The target is Proteasome assembly chaperone 3 from Chlamydomonadales.

Target sequence: MDLSLGFPVKTKLYSRSICGTPTDFSFSAYDDHLLLIITQLGTSGTVIAASTDTAFNSSTPTYSTSVLMGKRDEPLLTICARRIMEAAGQAGCMRPMIICLGLRSHTPDALREVCTAVGEDNLWS

Starting minibinder: SNEIRLQPHSRLGGRPVLLPYIPDDEEITEEEFERLREELARELGRPVMLVLQPLSERRPSTPLGPEAFRGIDVDPERAQEAARRIWRRLKR

A model of the two together, with the target as the first chain:
């Protein structure tokens, strides 16, 4: 979708079903970061900042996450965010990401389907 | 900066998505954040989604002008003034 209205940020917008529930996806590629919104509730839910550590010269990158807003005691959300960051990194995209996860229920199955969907959609290209 | 700023983003499910940057050295609780969203929606006359931005990004790399707000059907001056007024009430 074209965003040439004075804010030239390339954005992919779509919906698909996650565990039977319609889910909205919004991915935006800013110059210095990525913004990924995944929501069933029309709210941002838990907002996680994720970044890639570049301390190693040629080894596998590591990923750091921090909860900016929302539930801080749900480790499945940070695991999901790390997997999303890993998929982006494997595709060559090393920019930090702000990830919003607003599902009705953050079950392992729902979060696994989110990670699968993000990988299949190849949002990073 | 010493004032809350809103940056436009996109629309999602018909709702404007706005990116708040809170003032330097300030914090916002979950309750205050939801209150901000509710009052902004009331002021703008429509539901909105807010995605809080980290402090390290208080200077967005992509400049935002009034055209970007117009692209999501939000009056830039109304939105920004409402955000400042609501913030001052929340933090009084």
């Amino acid at each position: 979708m074209d965003l040439s209205l004075g804010f030239p940020v390339k954005t992919k917008l779509y919906s698909r079903s996650i565990c039977g529930t319609p889910t909205d996806f919004s991915f935006s590629a800013y110059d210095d970061h990525l913004l990924l919104i995944i929501t069933q509730l029309g709210t941002s839910g838990t907002v996680i900042a994720a970044s890639t550590d570049t301390a190693f010269n040629s080894s596998t990158p590591t990923y750091s996450t921090s909860v900016l807003m929302g539930k801080r005691d749900e480790p499945l959300l940070t695991i999901c965010a790390r997997r999303i960051m890993e998929a982006a990194g494997q595709a060559g995209c090393m920019r930090p990401m702000i990830i919003c996860l607003g599902l009705r229920s953050h079950t392992p199955d729902a979060l696994r389907e989110v990670c699968t969907a993000v990988g299949e959609d190849n949002l990073w290209s | 900066s010493n004032e809350i700023r809103l940056q436009p983003h996109s629309r999602l499910g018909g709702r404007p998505v706005l990116l708040p940057y809170i003032p330097d050295d300030e914090e916002i609780t979950e309750e205050e954040f939801e209150r901000l969203r509710e009052e902004l929606a009331r002021e703008l006359g429509r539901p909105v989604m807010l995605v809080l931005q980290p402090l390290s990004e208080r200077r967005p790399s992509t400049p935002l002008g009034p055209e970007a707000f117009r692209g999501i059907d939000v009056d830039p001056e109304r939105a920004q003034e409402a955000a400042r007024r609501i913030w001052r009430r929340l933090k009084r």

All structures and outcomes here are computed predictions, and real binding may differ.

## Candidate 1

The binder's His9 goes to Leu and Gly71 to Ser, and the modelled interface deteriorates sharply. In the parent, the best design so far, His9 hydrogen-bonds to target Ser28 and Tyr30 and rests against Tyr30 and Leu35, while Gly71 makes no lasting contact. The candidate cannot be placed reliably, plausibly because leucine's side chain cannot form those bonds.

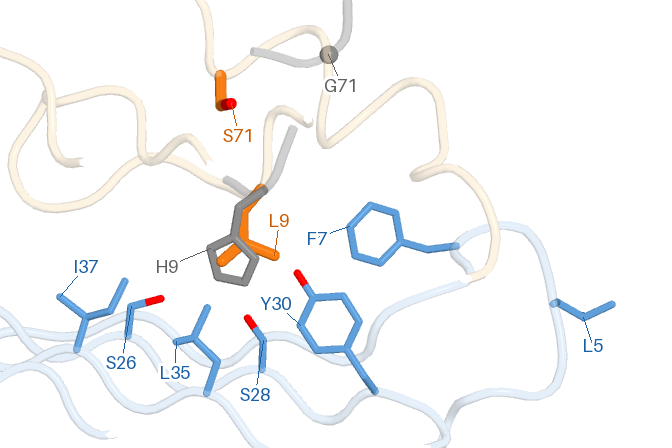
His9 to Leu and Gly71 to Ser, with target Ser28, Tyr30 and Leu35; old side chains are gray, new ones orange and target residues blue. The close-ups each come from a single predicted structure, whose polar contacts are dashed; some don't hold up in repeat predictions, and the text doesn't count them.

## Candidate 2

Swapping binder Pro8 to Gln and His9 to Phe brings a large predicted loss, with no dependable pose. Pro8 only grazes target Tyr30 in the parent. Phenylalanine keeps a ring at position 9 but lacks histidine's hydrogen-bonding nitrogens, which may be the greater cost.

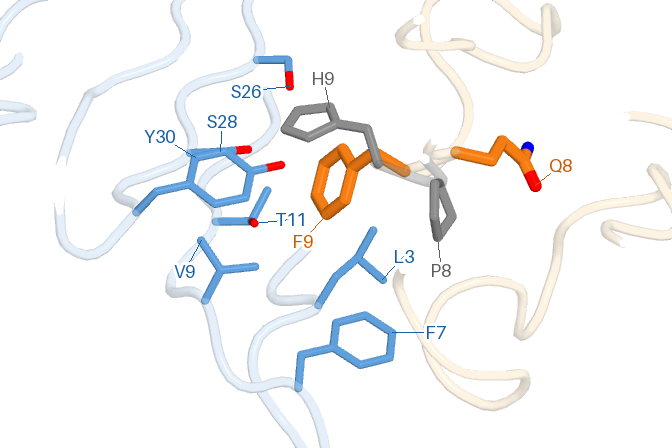
Pro8 to Gln and His9 to Phe, with target Ser26, Ser28 and Tyr30.

## Candidate 3

Leu52 to Pro, in a binder loop, ranks worse. Proline keeps leucine's contact with target Met69 and adds Val47. Binder Glu30 trades target Gly70 for a salt bridge with Arg72, while binder Glu57 nears the like-charged target Asp32. That repulsion, or a stiffer loop, may explain the loss.

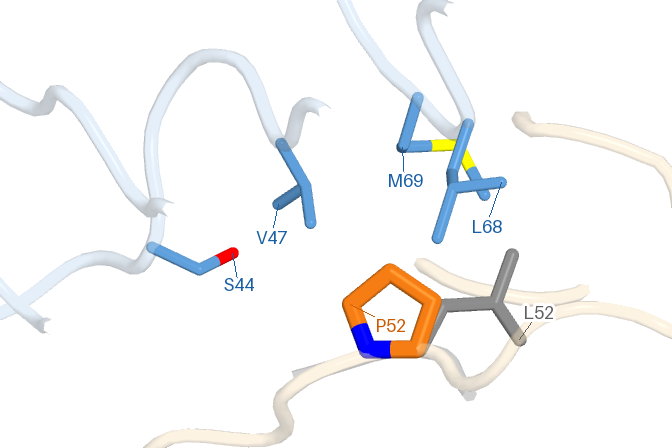
Leu52 to Pro, with target Val47, Leu68 and Met69.

## Candidate 4

With binder Leu12 to Asn and Val17 to Leu, the candidate comes out far behind in the prediction. In the parent, Leu12 lies across target Asp24, Ser26 and Ile37, and Val17 just brushes Ile37. The pose becomes uncertain, perhaps because polar asparagine covers this patch poorly, though the larger Leu17 could also interfere.

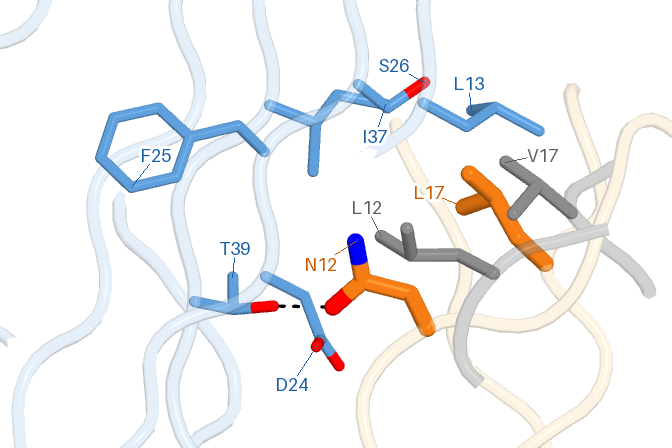
Leu12 to Asn and Val17 to Leu, with target Asp24, Ser26 and Ile37.

## Candidate 5

Binder His9 to Phe and Phe33 to Tyr rank far worse together. The parent's Phe33 sits against target Met69, but no trustworthy pose shows what tyrosine does there. Removing His9's hydrogen-bonding groups is again the suspected cause.

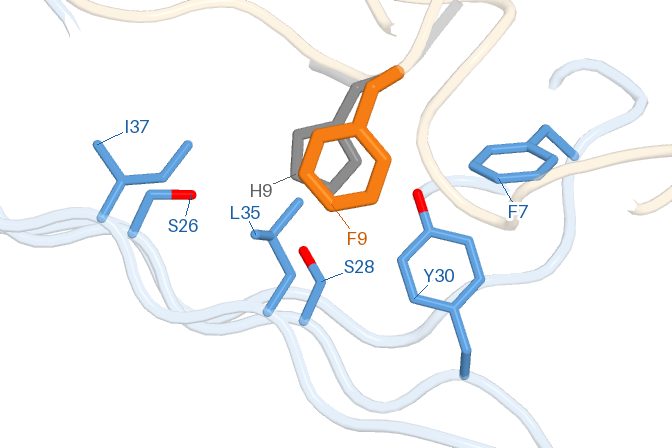
His9 to Phe, laid onto the parent's pose, with target Ser28, Tyr30 and Leu35.

## Candidate 6

Predicted affinity is lower after swapping binder Leu12 to Ile and Phe33 to Leu. Both keep their target partners: Asp24, Ser26 and Ile37 for position 12, Met69 for position 33. Binder Gln53 gains a hydrogen bond to target His33, and Glu30 again leaves Gly70 for Arg72. These contacts do not explain the loss, although leucine may cover Met69 less well than a ring.

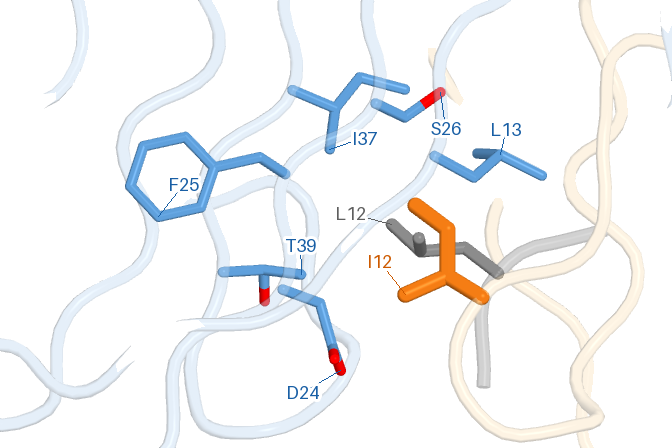
Leu12 to Ile, with target Asp24, Ser26 and Ile37.

## Candidate 7

Binder Leu12 to Ile, now with Ala68 to Ser, gives a predicted gain and becomes the parent. Ile12 keeps leucine's partners, and Ser68 lightly touches target Pro8, where alanine had no stable contact. Neither swap can be credited alone, but isoleucine is evidently tolerated, which points to Leu33 as the previous candidate's problem.

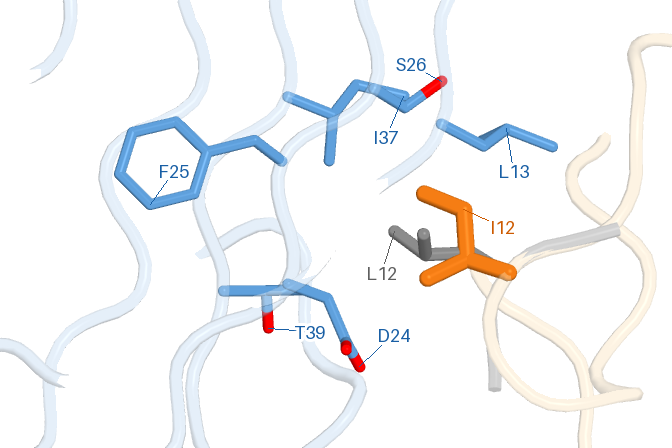
Leu12 to Ile, with target Asp24, Ser26 and Ile37.

## Candidate 8

Thr62 to Arg, in a binder loop, leaves the ranking about level, so the parent stays. Threonine skims target Pro8 and Asp31, whereas arginine forms a salt bridge with Asp31. If that pair is exposed, its attraction may only repay the cost of displacing water.

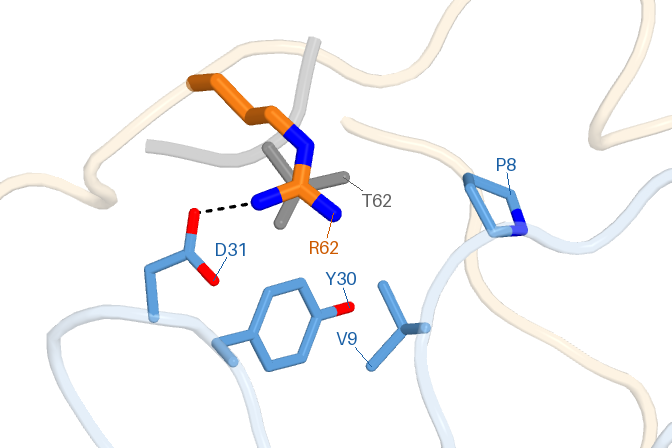
Thr62 to Arg, with target Pro8 and Asp31.

## Candidate 9

The modelled interface deteriorates greatly with binder Met49 to Ile and Leu64 to Ile. Met49 reaches target Thr39, Gly42, Thr43 and Ser44, but isoleucine only grazes Thr39. Position 64 exchanges packing against target Pro8 for a faint touch on Phe7. Binder Arg15 also loses its hydrogen bond to the target's Gly42 backbone, and new binder–target contacts (Val17–Ile37, Glu30–Arg72) do not compensate. Isoleucine's early branching probably limits its reach at both sites.

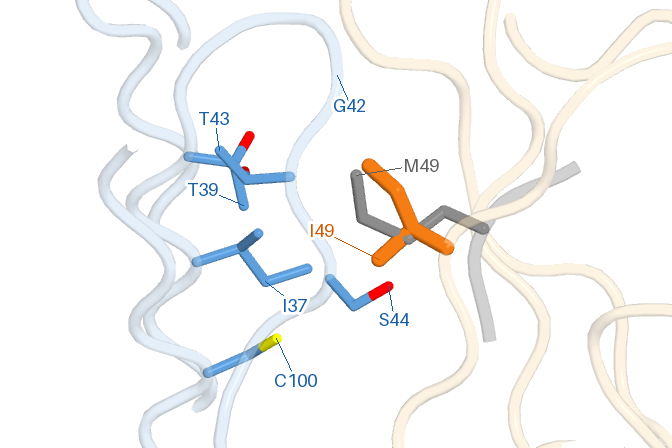
Met49 to Ile, with target Thr39, Gly42, Thr43 and Ser44.

## Candidate 10

Binder His9 to Glu with Pro60 to Phe produces a large predicted loss and no reliable placement. Both original residues lean on target Tyr30. Glutamate can accept hydrogen bonds, but it loses the ring and brings charge near target Leu35; the bulky Phe60 may also disturb its loop.

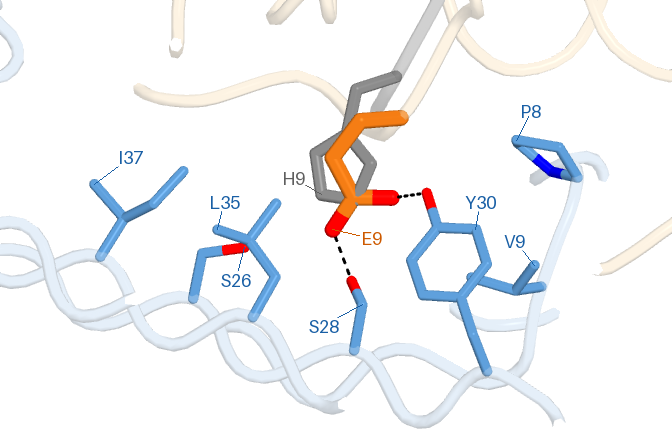
His9 to Glu, with target Ser28, Tyr30 and Leu35.

## Candidate 11

Swapping binder Glu30 to Lys and Pro60 to Tyr ranks far worse, again without a credible pose. The parent's Glu30 lies against target Met69 and Gly70, where lysine might be repelled by nearby Arg72. Alternatively, replacing the proline that meets target Tyr30 with a large aromatic may be disruptive.

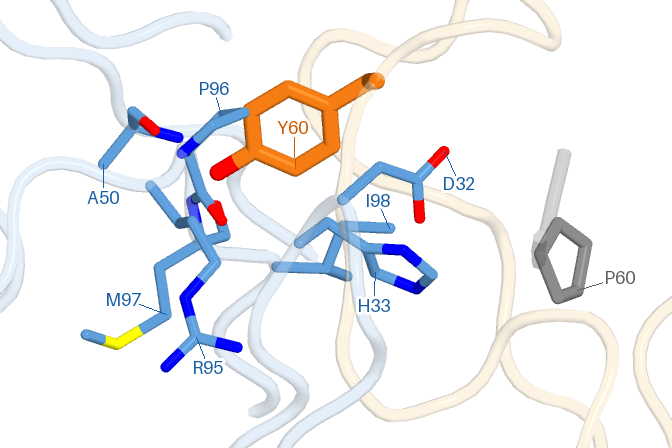
Pro60 to Tyr, laid onto the parent's pose, with target Asp32, His33 and Ile98.

## Candidate 12

With binder Phe33 to Tyr alone, the modelled interface improves, and the swap is carried forward. Either ring rests on target Met69 and no new hydrogen bond appears, so the contacts leave the gain unexplained. The result does strengthen the case against Phe9 in candidate 5.

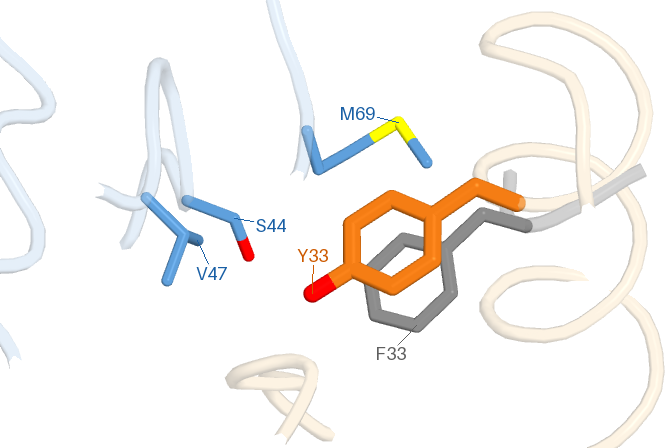
Phe33 to Tyr, with target Ser44, Val47 and Met69.

## Candidate 13

Binder Tyr33 to Phe and Pro54 to Asn come out far behind in the prediction. Position 33 still meets target Met69, but Asn54 gives up proline's hold on target Leu68 and Ile98. The binder shifts: its Met49 gains target Thr43, while Val51 loses Val47 and Leu52 loses Leu68 and Met69. Proline's rigid, nonpolar ring likely anchors this loop on the hydrophobic patch.

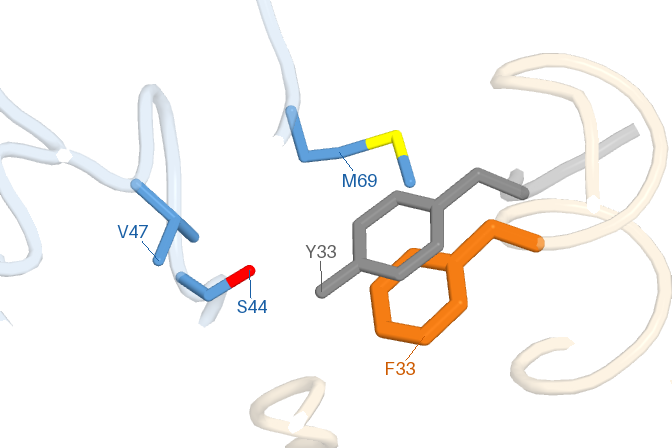
Tyr33 to Phe, with target Ser44, Val47 and Met69.

## Candidate 14

Predicted affinity is higher with binder Glu57 to Arg and Thr62 to Arg, making this the new parent. Neither position has a persistent contact beforehand. Now Arg57 lies against target His33, Arg62 brushes Asp31, and binder Ser61 hydrogen-bonds to Asp32. Binder Glu30, Met49 and Val51 release target Gly70, Ile37 and Val47, respectively. A more positive loop plausibly suits the target's aspartates. Since Arg62 alone was neutral earlier, Arg57 may matter more, but it is not tested separately.

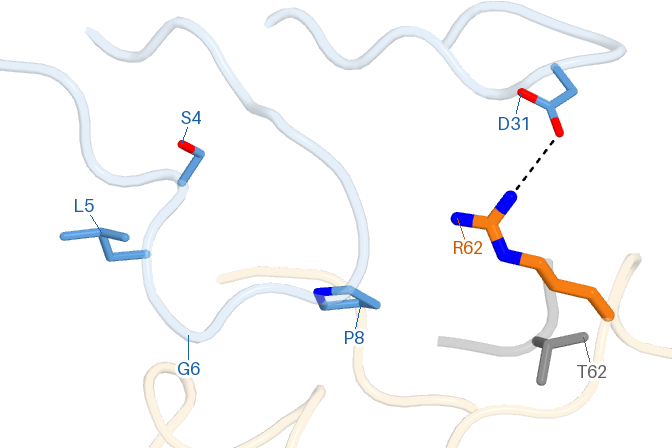
Thr62 to Arg, with target Pro8 and Asp31.

## Candidate 15

The binder ranks worse with Tyr33 to Phe and Pro60 to Val, despite a new backbone hydrogen bond between its Ser68 and target Phe7. Position 33 keeps target Met69, and neither Pro60 nor Val60 holds a contact here. Undoing the tyrosine swap or loosening the loop could account for the loss.

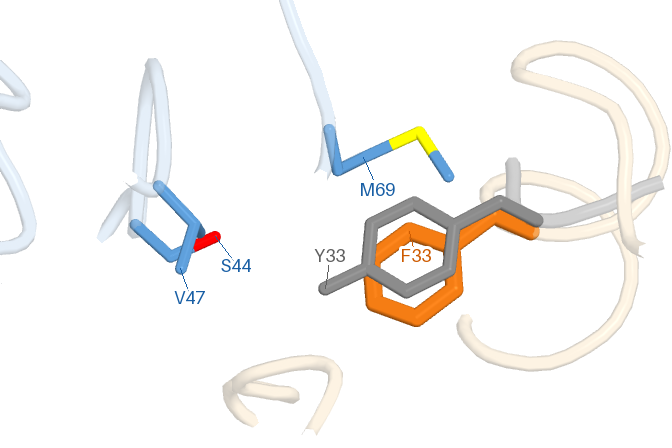
Tyr33 to Phe, with target Ser44, Val47 and Met69.

## Candidate 16

Binder Glu30 to Asp with Tyr33 to Phe makes little predicted difference, and the parent is retained. Both positions keep target Met69. Asp30 adds a hydrogen bond to the target's Gly70 backbone and a salt bridge with Arg72, while binder Arg57 gains contact with target Asp32. These additions may offset losing tyrosine.

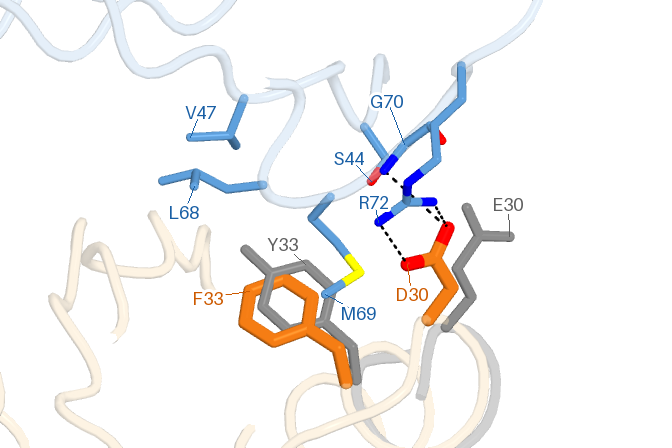
Glu30 to Asp and Tyr33 to Phe, with target Met69, Gly70 and Arg72.

## What the predictions favor

Candidate 14 is the best overall and ranks far better than the start, with a confidently modelled interface. It carries Leu12 to Ile, Phe33 to Tyr, Glu57 to Arg, Thr62 to Arg and Ala68 to Ser.

Final sequence: SNEIRLQPHSRIGGRPVLLPYIPDDEEITEEEYERLREELARELGRPVMLVLQPLSRRRPSRPLGPESFRGIDVDPERAQEAARRIWRRLKR

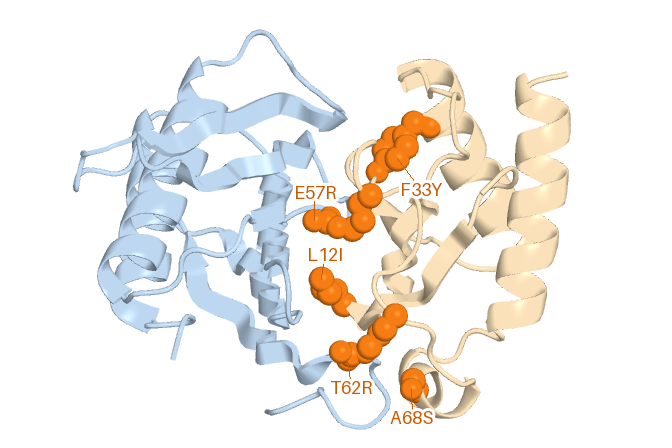
The final complex, with the target pale blue, the binder pale orange and side chains that differ from the start as orange spheres.

The predictions favor keeping binder His9, whose ring both packs and hydrogen-bonds at target Ser28 and Tyr30. They favor a branched hydrophobic residue at binder position 12 over target Ile37, and flexible Met49 beside target Gly42 and Ser44. Around target Leu68, Met69 and Ile98, they prefer binder Leu52, Pro54 and an aromatic at 33, ideally tyrosine. Positive charge on the binder loop facing target Asp31, Asp32 and His33 appears helpful, and either acidic residue seems acceptable at binder position 30.

Avoid replacing binder His9 or Pro60, putting polar residues at 12 or 54, branching at 49 or 64, or placing lysine at 30, although these warnings all come from paired swaps. An added salt bridge is not by itself enough for a predicted gain.